# A nanobody against a Poribacteria sorting domain

The site on this target, a secretion system C-terminal sorting domain-containing protein from a Poribacteria bacterium, mixes aromatic and charged side chains on its strands with exposed backbone in a neighbouring loop. A binder has to cover the nonpolar patches while satisfying the polar groups around them. All structures and outcomes here are computed, and none is measured.

Target: MGLFYERLLAQTQLLANYPNPFNSETWIPFKLAQDSIVTARIYDVTGKQIRIIELGHIAAGNYVESSKAIYWDGRTQDGEQVSSGTYFYQIEAGDYTETRKMVILK

Starting nanobody: QVQLVESGGGLVQAGGSLRLSCAASGRLSSDATMGWFRQAPGKEREIVGAILPAFDFEYYADSVRGRVTISRDYAQNTVYLQMNSLKPEDTAVYYCAALEDLRGPLYTLPENYDYWGQGTQVTVSS

Modelled complex:
Amino acid sequence: MGLFYERLLAQTQLLANYPNPFNSETWIPFKLAQDSIVTARIYDVTGKQIRIIELGHIAAGNYVESSKAIYWDGRTQDGEQVSSGTYFYQIEAGDYTETRKMVILK
Amino acid sequence: QVQLVESGGGLVQAGGSLRLSCAASGRLSSDATMGWFRQAPGKEREIVGAILPAFDFEYYADSVRGRVTISRDYAQNTVYLQMNSLKPEDTAVYYCAALEDLRGPLYTLPENYDYWGQGTQVTVSS
């Protein structure tokens, strides 16, 4: 029973960032079905990668609360504030990958 | 196997309008990204715009922003590029392309597209 329920509940999933739209900062929640190396990448509307956030190897679990979710301060890899507009965030966790859209409104 | 066929190109005076069509045959996902690219003589192929149904999002290059609109007719499996206020610098061969990989925002790079049309010439005279 317990093993059966655990298999039914485990699914890696990228969730919607909050707040969205956001002004200065946002949290990117996700669920992780199995221990994985996790990387988040942020792209601008031209497809240019502007930020990479490497979490390293982390345990399966729910990374939904602001204390556990991926944090983005609205800055590029070089520390520059980005402008208002549409951005994309992508998670990579083992073979799992998913991309979502977010909006900065300053 | 997906085939894309552009039509609607031709000669148009500056300030005029033109609508390009891209008819798709074969199986193409309703969430596939559809891009319009153009290539002027001596220049590299550049994005004009794209419609990304999976993200409810449309992109237009700065050089054409406000003057073009991409739309898709799923019933006829056709994508359109409406171009208004045409300028001589819009003269180019225009290409339709499809990208089924939803792995992220790589839609501005021609090398990431899975299927390409043969192109249609647009010539804008002064």

Numbering runs sequentially along each chain, without an antibody scheme. Each step mutates the reference, the best design so far.

## CDR2 and CDR3 across the site

Step 1 is P105L, at a CDR3 proline resting on target Y43, G47 and F88. The binder's predicted affinity rises. Leucine keeps Y43 and F88 and may cover their rings better, although binder R103 loses backbone hydrogen bonds to target Q90 and T99. This becomes the reference.

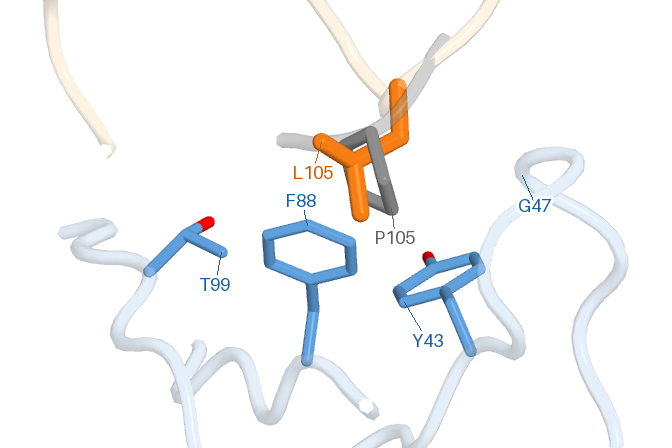
P105L beside target Y43, G47, F88 and T99, with the old side chain gray, the new one orange and target residues blue. Throughout, dashed lines are the polar contacts of just the one model drawn; the text follows the consensus of the predictions, so the two can differ.

Step 2 is A54Q/F55V/G104H/L106Y. Binder F55 packs on target F88 and T99 and bonds through its backbone to K101; G104 grazes target Y43 and G47, while A54 and L106 have no steady partner. The result is predicted to be a better binder than the reference. V55 keeps the old contacts and adds target R100, while Q54 and H104 touch only lightly. Y106 lies against target K48 and Q49 and hydrogen-bonds to the backbones of G47 and Q49. That grip may help, but the credit is shared, and all four mutations carry forward.

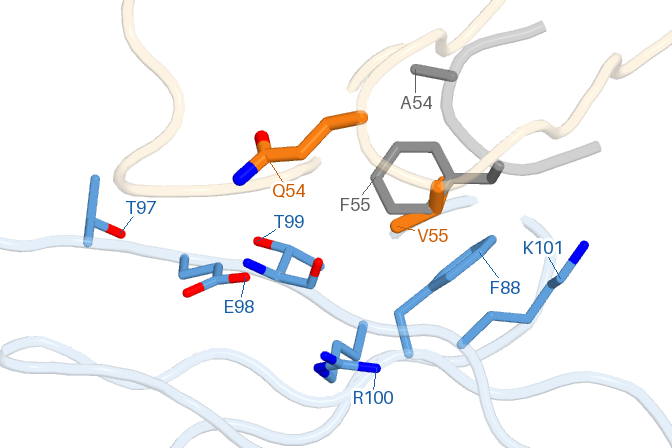
F55V and A54Q near target F88, T99, R100 and K101.

Step 3, Q54H/R103L/L105G/Y106L, alters Y106 with its loop contacts, L105 on target Y43, G47 and F88, Q54 beside target T99, and R103, which now forms salt bridges with target E92 and D95. The variant is predicted to bind far worse. It has no reliable placement, and the lost charge and lost packing are both plausible causes.

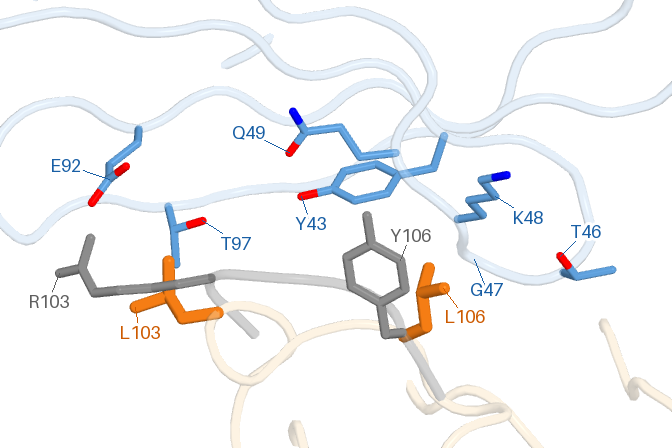
R103L and Y106L laid onto the earlier pose, near target Y43, K48, Q49 and E92.

Step 4 is Q54G/V55F/F57Y/R103K. Besides Q54 near target T99 and the salt-bridging R103, it changes V55, on target F88, T99 and R100, and F57, on target V45, T86 and F88. Predicted affinity falls sharply, and the model cannot settle on a pose. Keeping a positive charge at 103 is not enough in this combination.

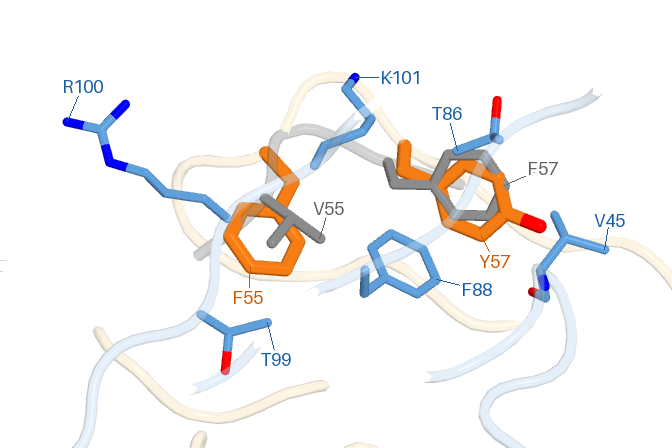
F57Y and V55F laid onto the earlier pose, near target V45, T86, F88 and K101.

## The target loop and the acidic edge

Step 5, Y106R, replaces the tyrosine lying along target G47, K48 and Q49. It is expected to be a poorer binder than the reference. Arginine only brushes target T46 and G47, and the hydrogen bonds are gone. A flat ring may hold this backbone in register better than a flexible, charged chain.

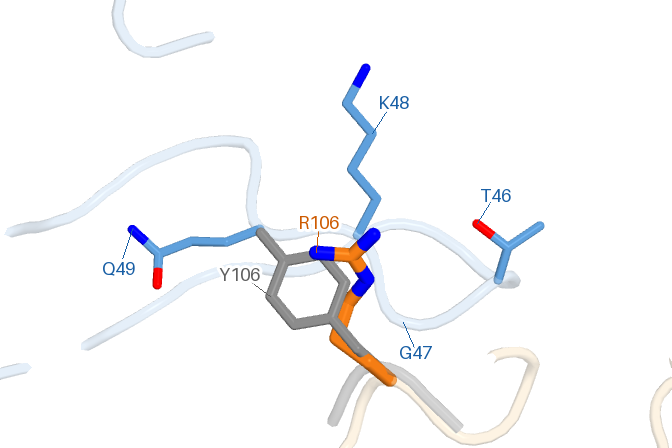
Y106R beside target T46, G47, K48 and Q49.

Step 6, Y59S, shrinks a CDR2 tyrosine that just reaches target V45 and T46. The variant is expected to bind far worse. Serine has no lasting contact, the pose shifts, and binder Y106 lets go of target Q49. The tyrosine may brace the binding loops, since its own contacts seem too light to explain the loss.

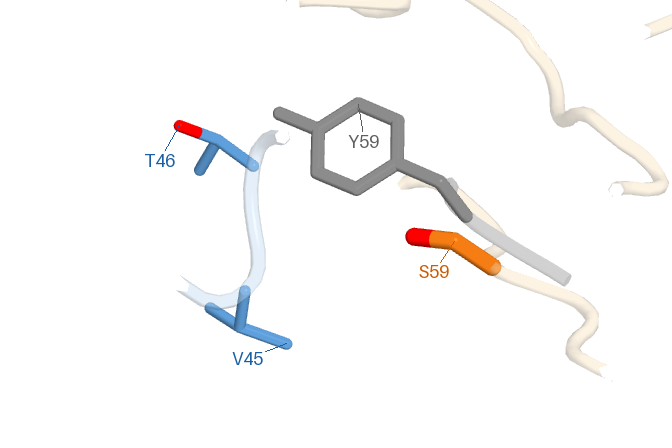
Y59S near target V45 and T46.

Step 7, R103W, changes only the arginine paired with target E92 and D95. Modelled affinity drops steeply, with no dependable bound arrangement. Tryptophan is bulky and cannot form salt bridges, so arginine's charge and shape both plausibly suit this acidic edge.

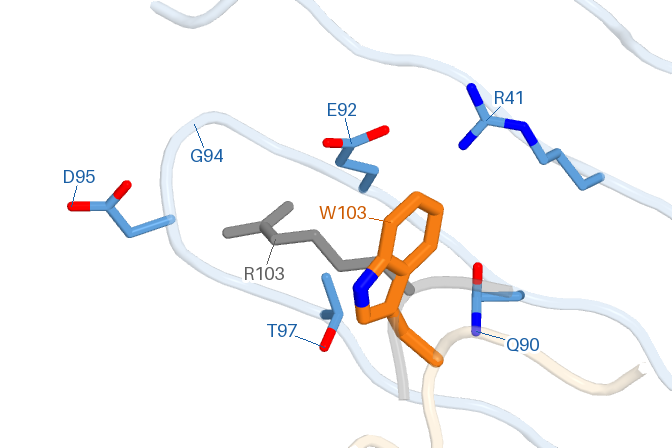
R103W among target Q90, E92, D95 and T97.

Step 8 is F57L/Y59W/R103G/Y107R. It replaces F57 on target V45, T86 and F88, Y59 at the rim, the salt-bridging R103, and Y107, which packs on target T46 and G47 and hydrogen-bonds to the V45 backbone. This is predicted to be a much poorer binder, and its position is unresolved. Losing R103 might suffice, but the other mutations cannot be cleared.

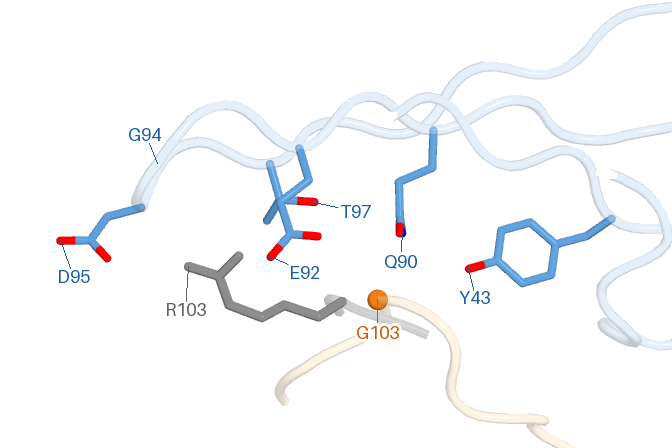
R103G laid onto the earlier pose, near target Q90, E92, D95 and T97.

## The strand face and its surroundings

Step 9, D56Y/F57D/L105I/Y107D, changes D56, whose backbone bonds to target K101, along with F57 and L105 around target F88 and Y107 on the target loop. The variant is computed to bind far worse. No convincing complex emerges, perhaps because carboxylates are costly to bury where aromatic rings sat.

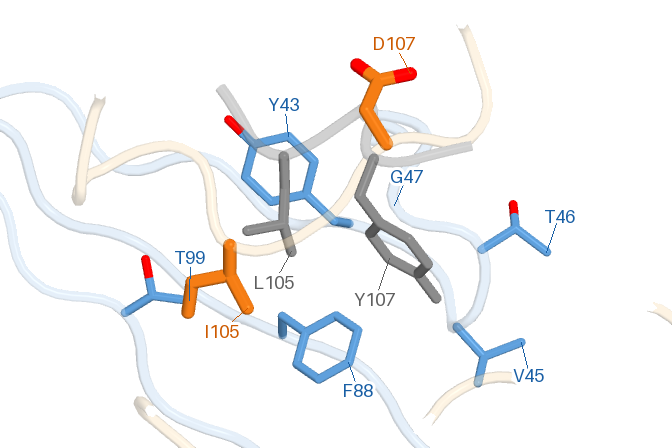
L105I and Y107D laid onto the earlier pose, near target Y43, V45, T46 and F88.

Step 10 is Q54N/D56W, where Q54 skims target T99 and D56 makes its backbone bond to target K101. Predicted affinity falls. N54 still skims T99, but W56 hardly meets K101, and the backbone bonds from both 55 and 56 disappear. The large ring may disturb the alignment of CDR2, though it is not tested alone.

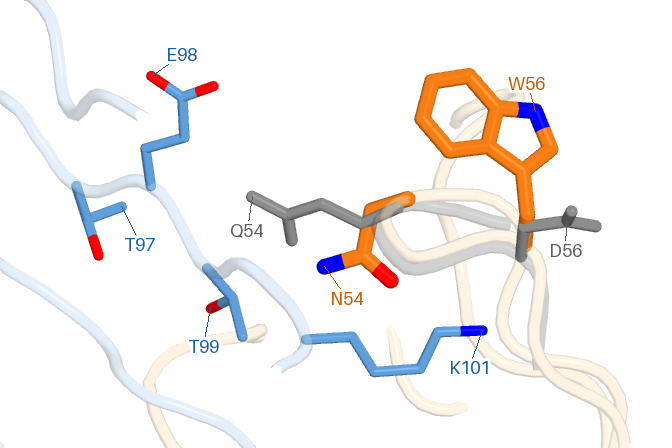
D56W and Q54N near target T97, E98, T99 and K101.

Step 11 is E58T/L105M. Binder E58 has no steady contact, and L105 sits on target Y43, G47 and F88. The pair is expected to make a better binder than the reference. T58 stays clear of the target, while M105 keeps leucine's partners and reaches target T99, possibly through its longer, flexible chain. Binder F57 gains target K101, although V55 and L102 lose backbone bonds. Both mutations are kept.

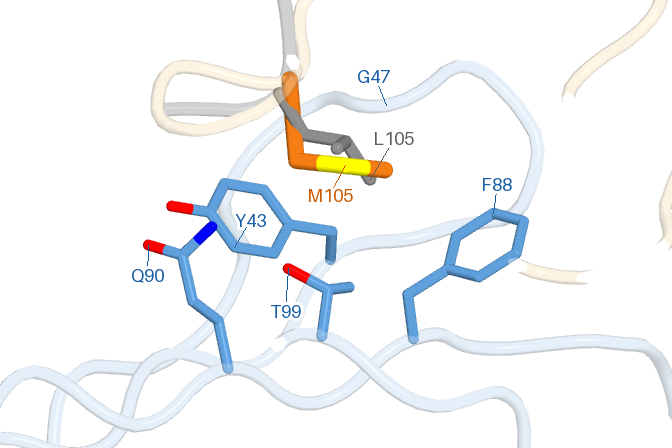
L105M among target Y43, G47, F88, Q90 and T99.

Step 12, V55T/L102W/Y106K/Y107H, alters V55 on target F88, T99 and R100, L102 at the fringe of target Q90, and both tyrosines on the target loop. The variant is predicted to bind far worse and cannot be placed with confidence. Losing both tyrosines is a plausible, unisolated cause.

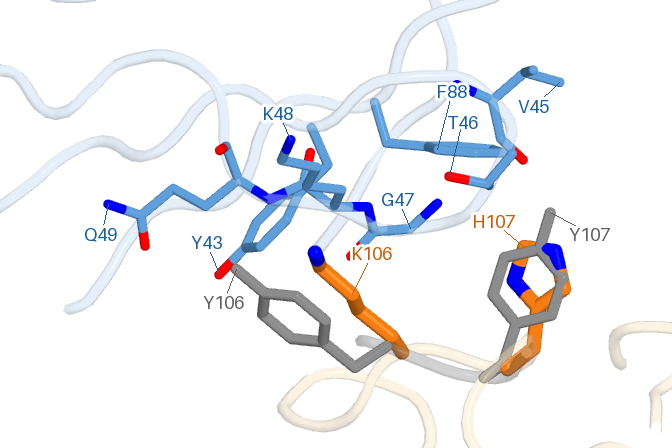
Y106K and Y107H laid onto the earlier pose, along target V45, T46, G47, K48 and Q49.

## CDR1

Step 13, L28T, changes a leucine with no steady target contact. Predicted affinity rises. Threonine makes no lasting contact either. Elsewhere, binder Y106 takes over packing on target G47 from M105 and loses its bond to target Q49. These contacts do not explain the gain. The variant becomes the reference.

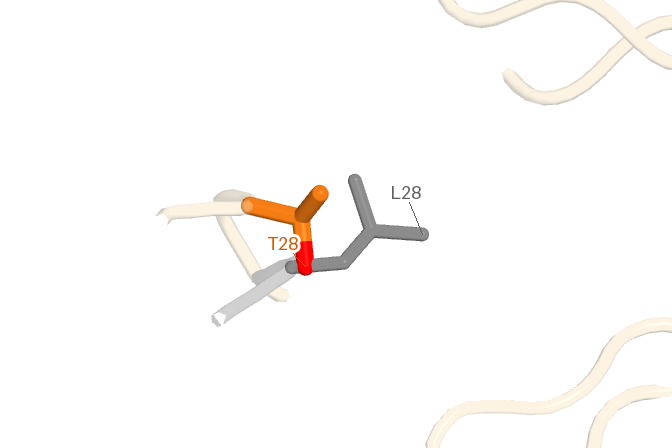
L28T, with no target residue close enough to be drawn.

## Around F88 and the target loop

Step 14, F57E, replaces the ring covering target V45, T86, F88 and K101. It is modelled as a much poorer binder. Glutamate still touches F88 and forms a salt bridge with K101, but abandons V45 and T86. The ion pair apparently cannot repay the lost nonpolar cover.

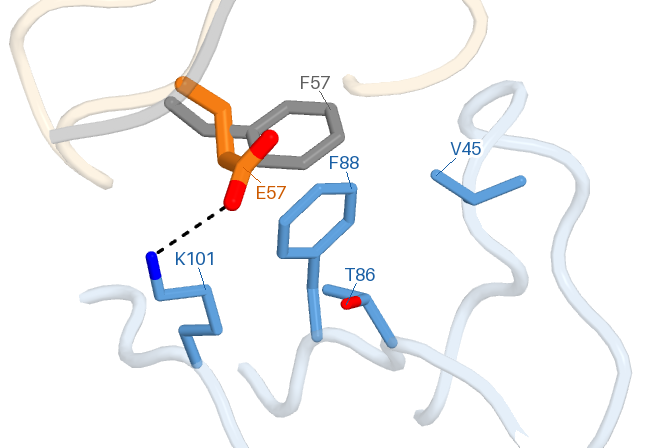
F57E beside target V45, T86, F88 and K101.

Step 15, Y106E, changes the tyrosine that packs on target G47 and K48 and pairs backbones with G47. The variant is predicted to bind worse. Glutamate only grazes G47 and Q49 and forms no salt bridge with K48. Both charges fare poorly here, suggesting that ring packing matters more.

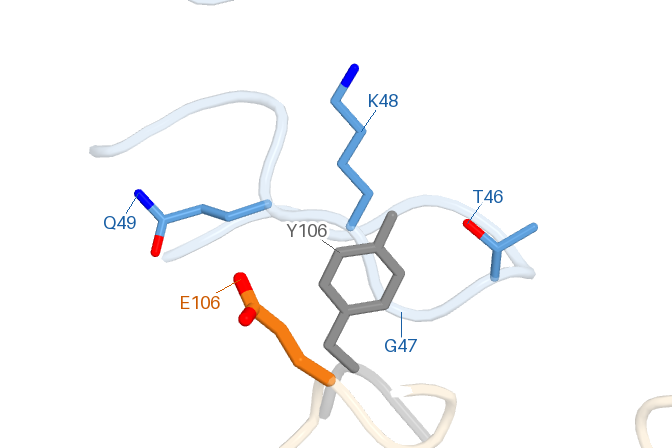
Y106E beside target T46, G47, K48 and Q49.

Step 16, V55F, restores the starting residue where valine packs on target F88, T99 and R100. Modelled affinity falls. Phenylalanine keeps these partners and adds packing and a backbone bond to target K101, while binder R103 leaves target T97. The ring may strain the fit, but the contacts offer no clear explanation.

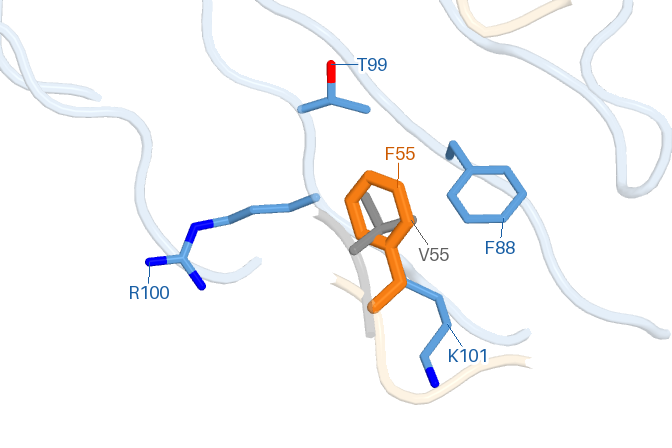
V55F against target F88, T99, R100 and K101.

Step 17 is Y59T/T108Q. Binder Y59 lightly touches target V45 and T46, and T108 packs on T46 and hydrogen-bonds to its backbone. This is predicted to be a far poorer binder, with no well-defined pose. Shrinking Y59 was already costly by itself, so the effect of T108Q remains unknown.

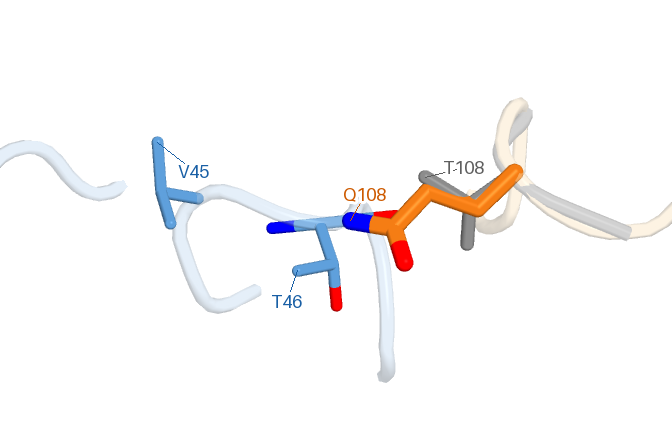
T108Q laid onto the earlier pose, near target V45 and T46.

Step 18, M105L, replaces the methionine spanning target Y43, F88 and T99. The variant is expected to bind worse. Leucine touches G47 but misses T99, and binder Y106 loses its packing on G47. This isolates position 105 and suggests that methionine's reach contributed in step 11.

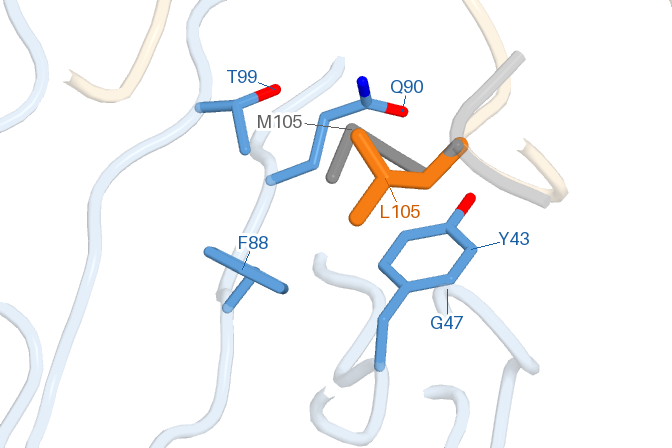
M105L among target Y43, G47, F88, Q90 and T99.

## What the target wants

The best design comes from step 13 and carries L28T/A54Q/F55V/E58T/G104H/P105M/L106Y. It is predicted to bind far better than the start, with moderate confidence in the modelled interface.

Final nanobody: QVQLVESGGGLVQAGGSLRLSCAASGRTSSDATMGWFRQAPGKEREIVGAILPQVDFTYYADSVRGRVTISRDYAQNTVYLQMNSLKPEDTAVYYCAALEDLRHMYYTLPENYDYWGQGTQVTVSS

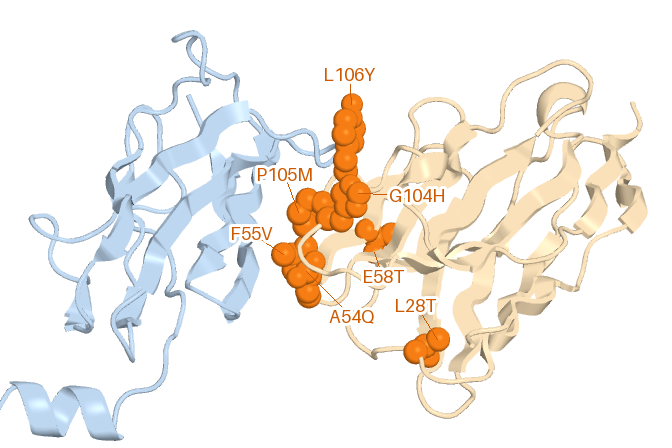
The final complex, with the target pale blue, the binder pale orange and side chains that differ from the start as orange spheres.

The predictions favor nonpolar cover around target F88: a compact valine at binder position 55, phenylalanine at 57, and methionine at 105 reaching from target Y43 to T99. Along the target's V45–K48 loop, they favor tyrosine at binder 106. Binder Y107 and T108 also hydrogen-bond to that loop's backbone, and the D56 backbone bonds to target K101, though none of these is mutated alone.

The predictions also favor keeping binder Y59, despite its light contact, and R103. Every variant lacking that arginine loses a reliable pose, although in the final model it contacts target Q90 and T97 rather than forming the earlier salt bridges. T28 is favored for reasons the contacts do not reveal.

The changes to avoid, on these predictions, are an acid at 57, either charge at 106, a small residue at 59 and a bulky ring at 55 or 103. An added salt bridge or hydrogen bond does not by itself make a better predicted binder here.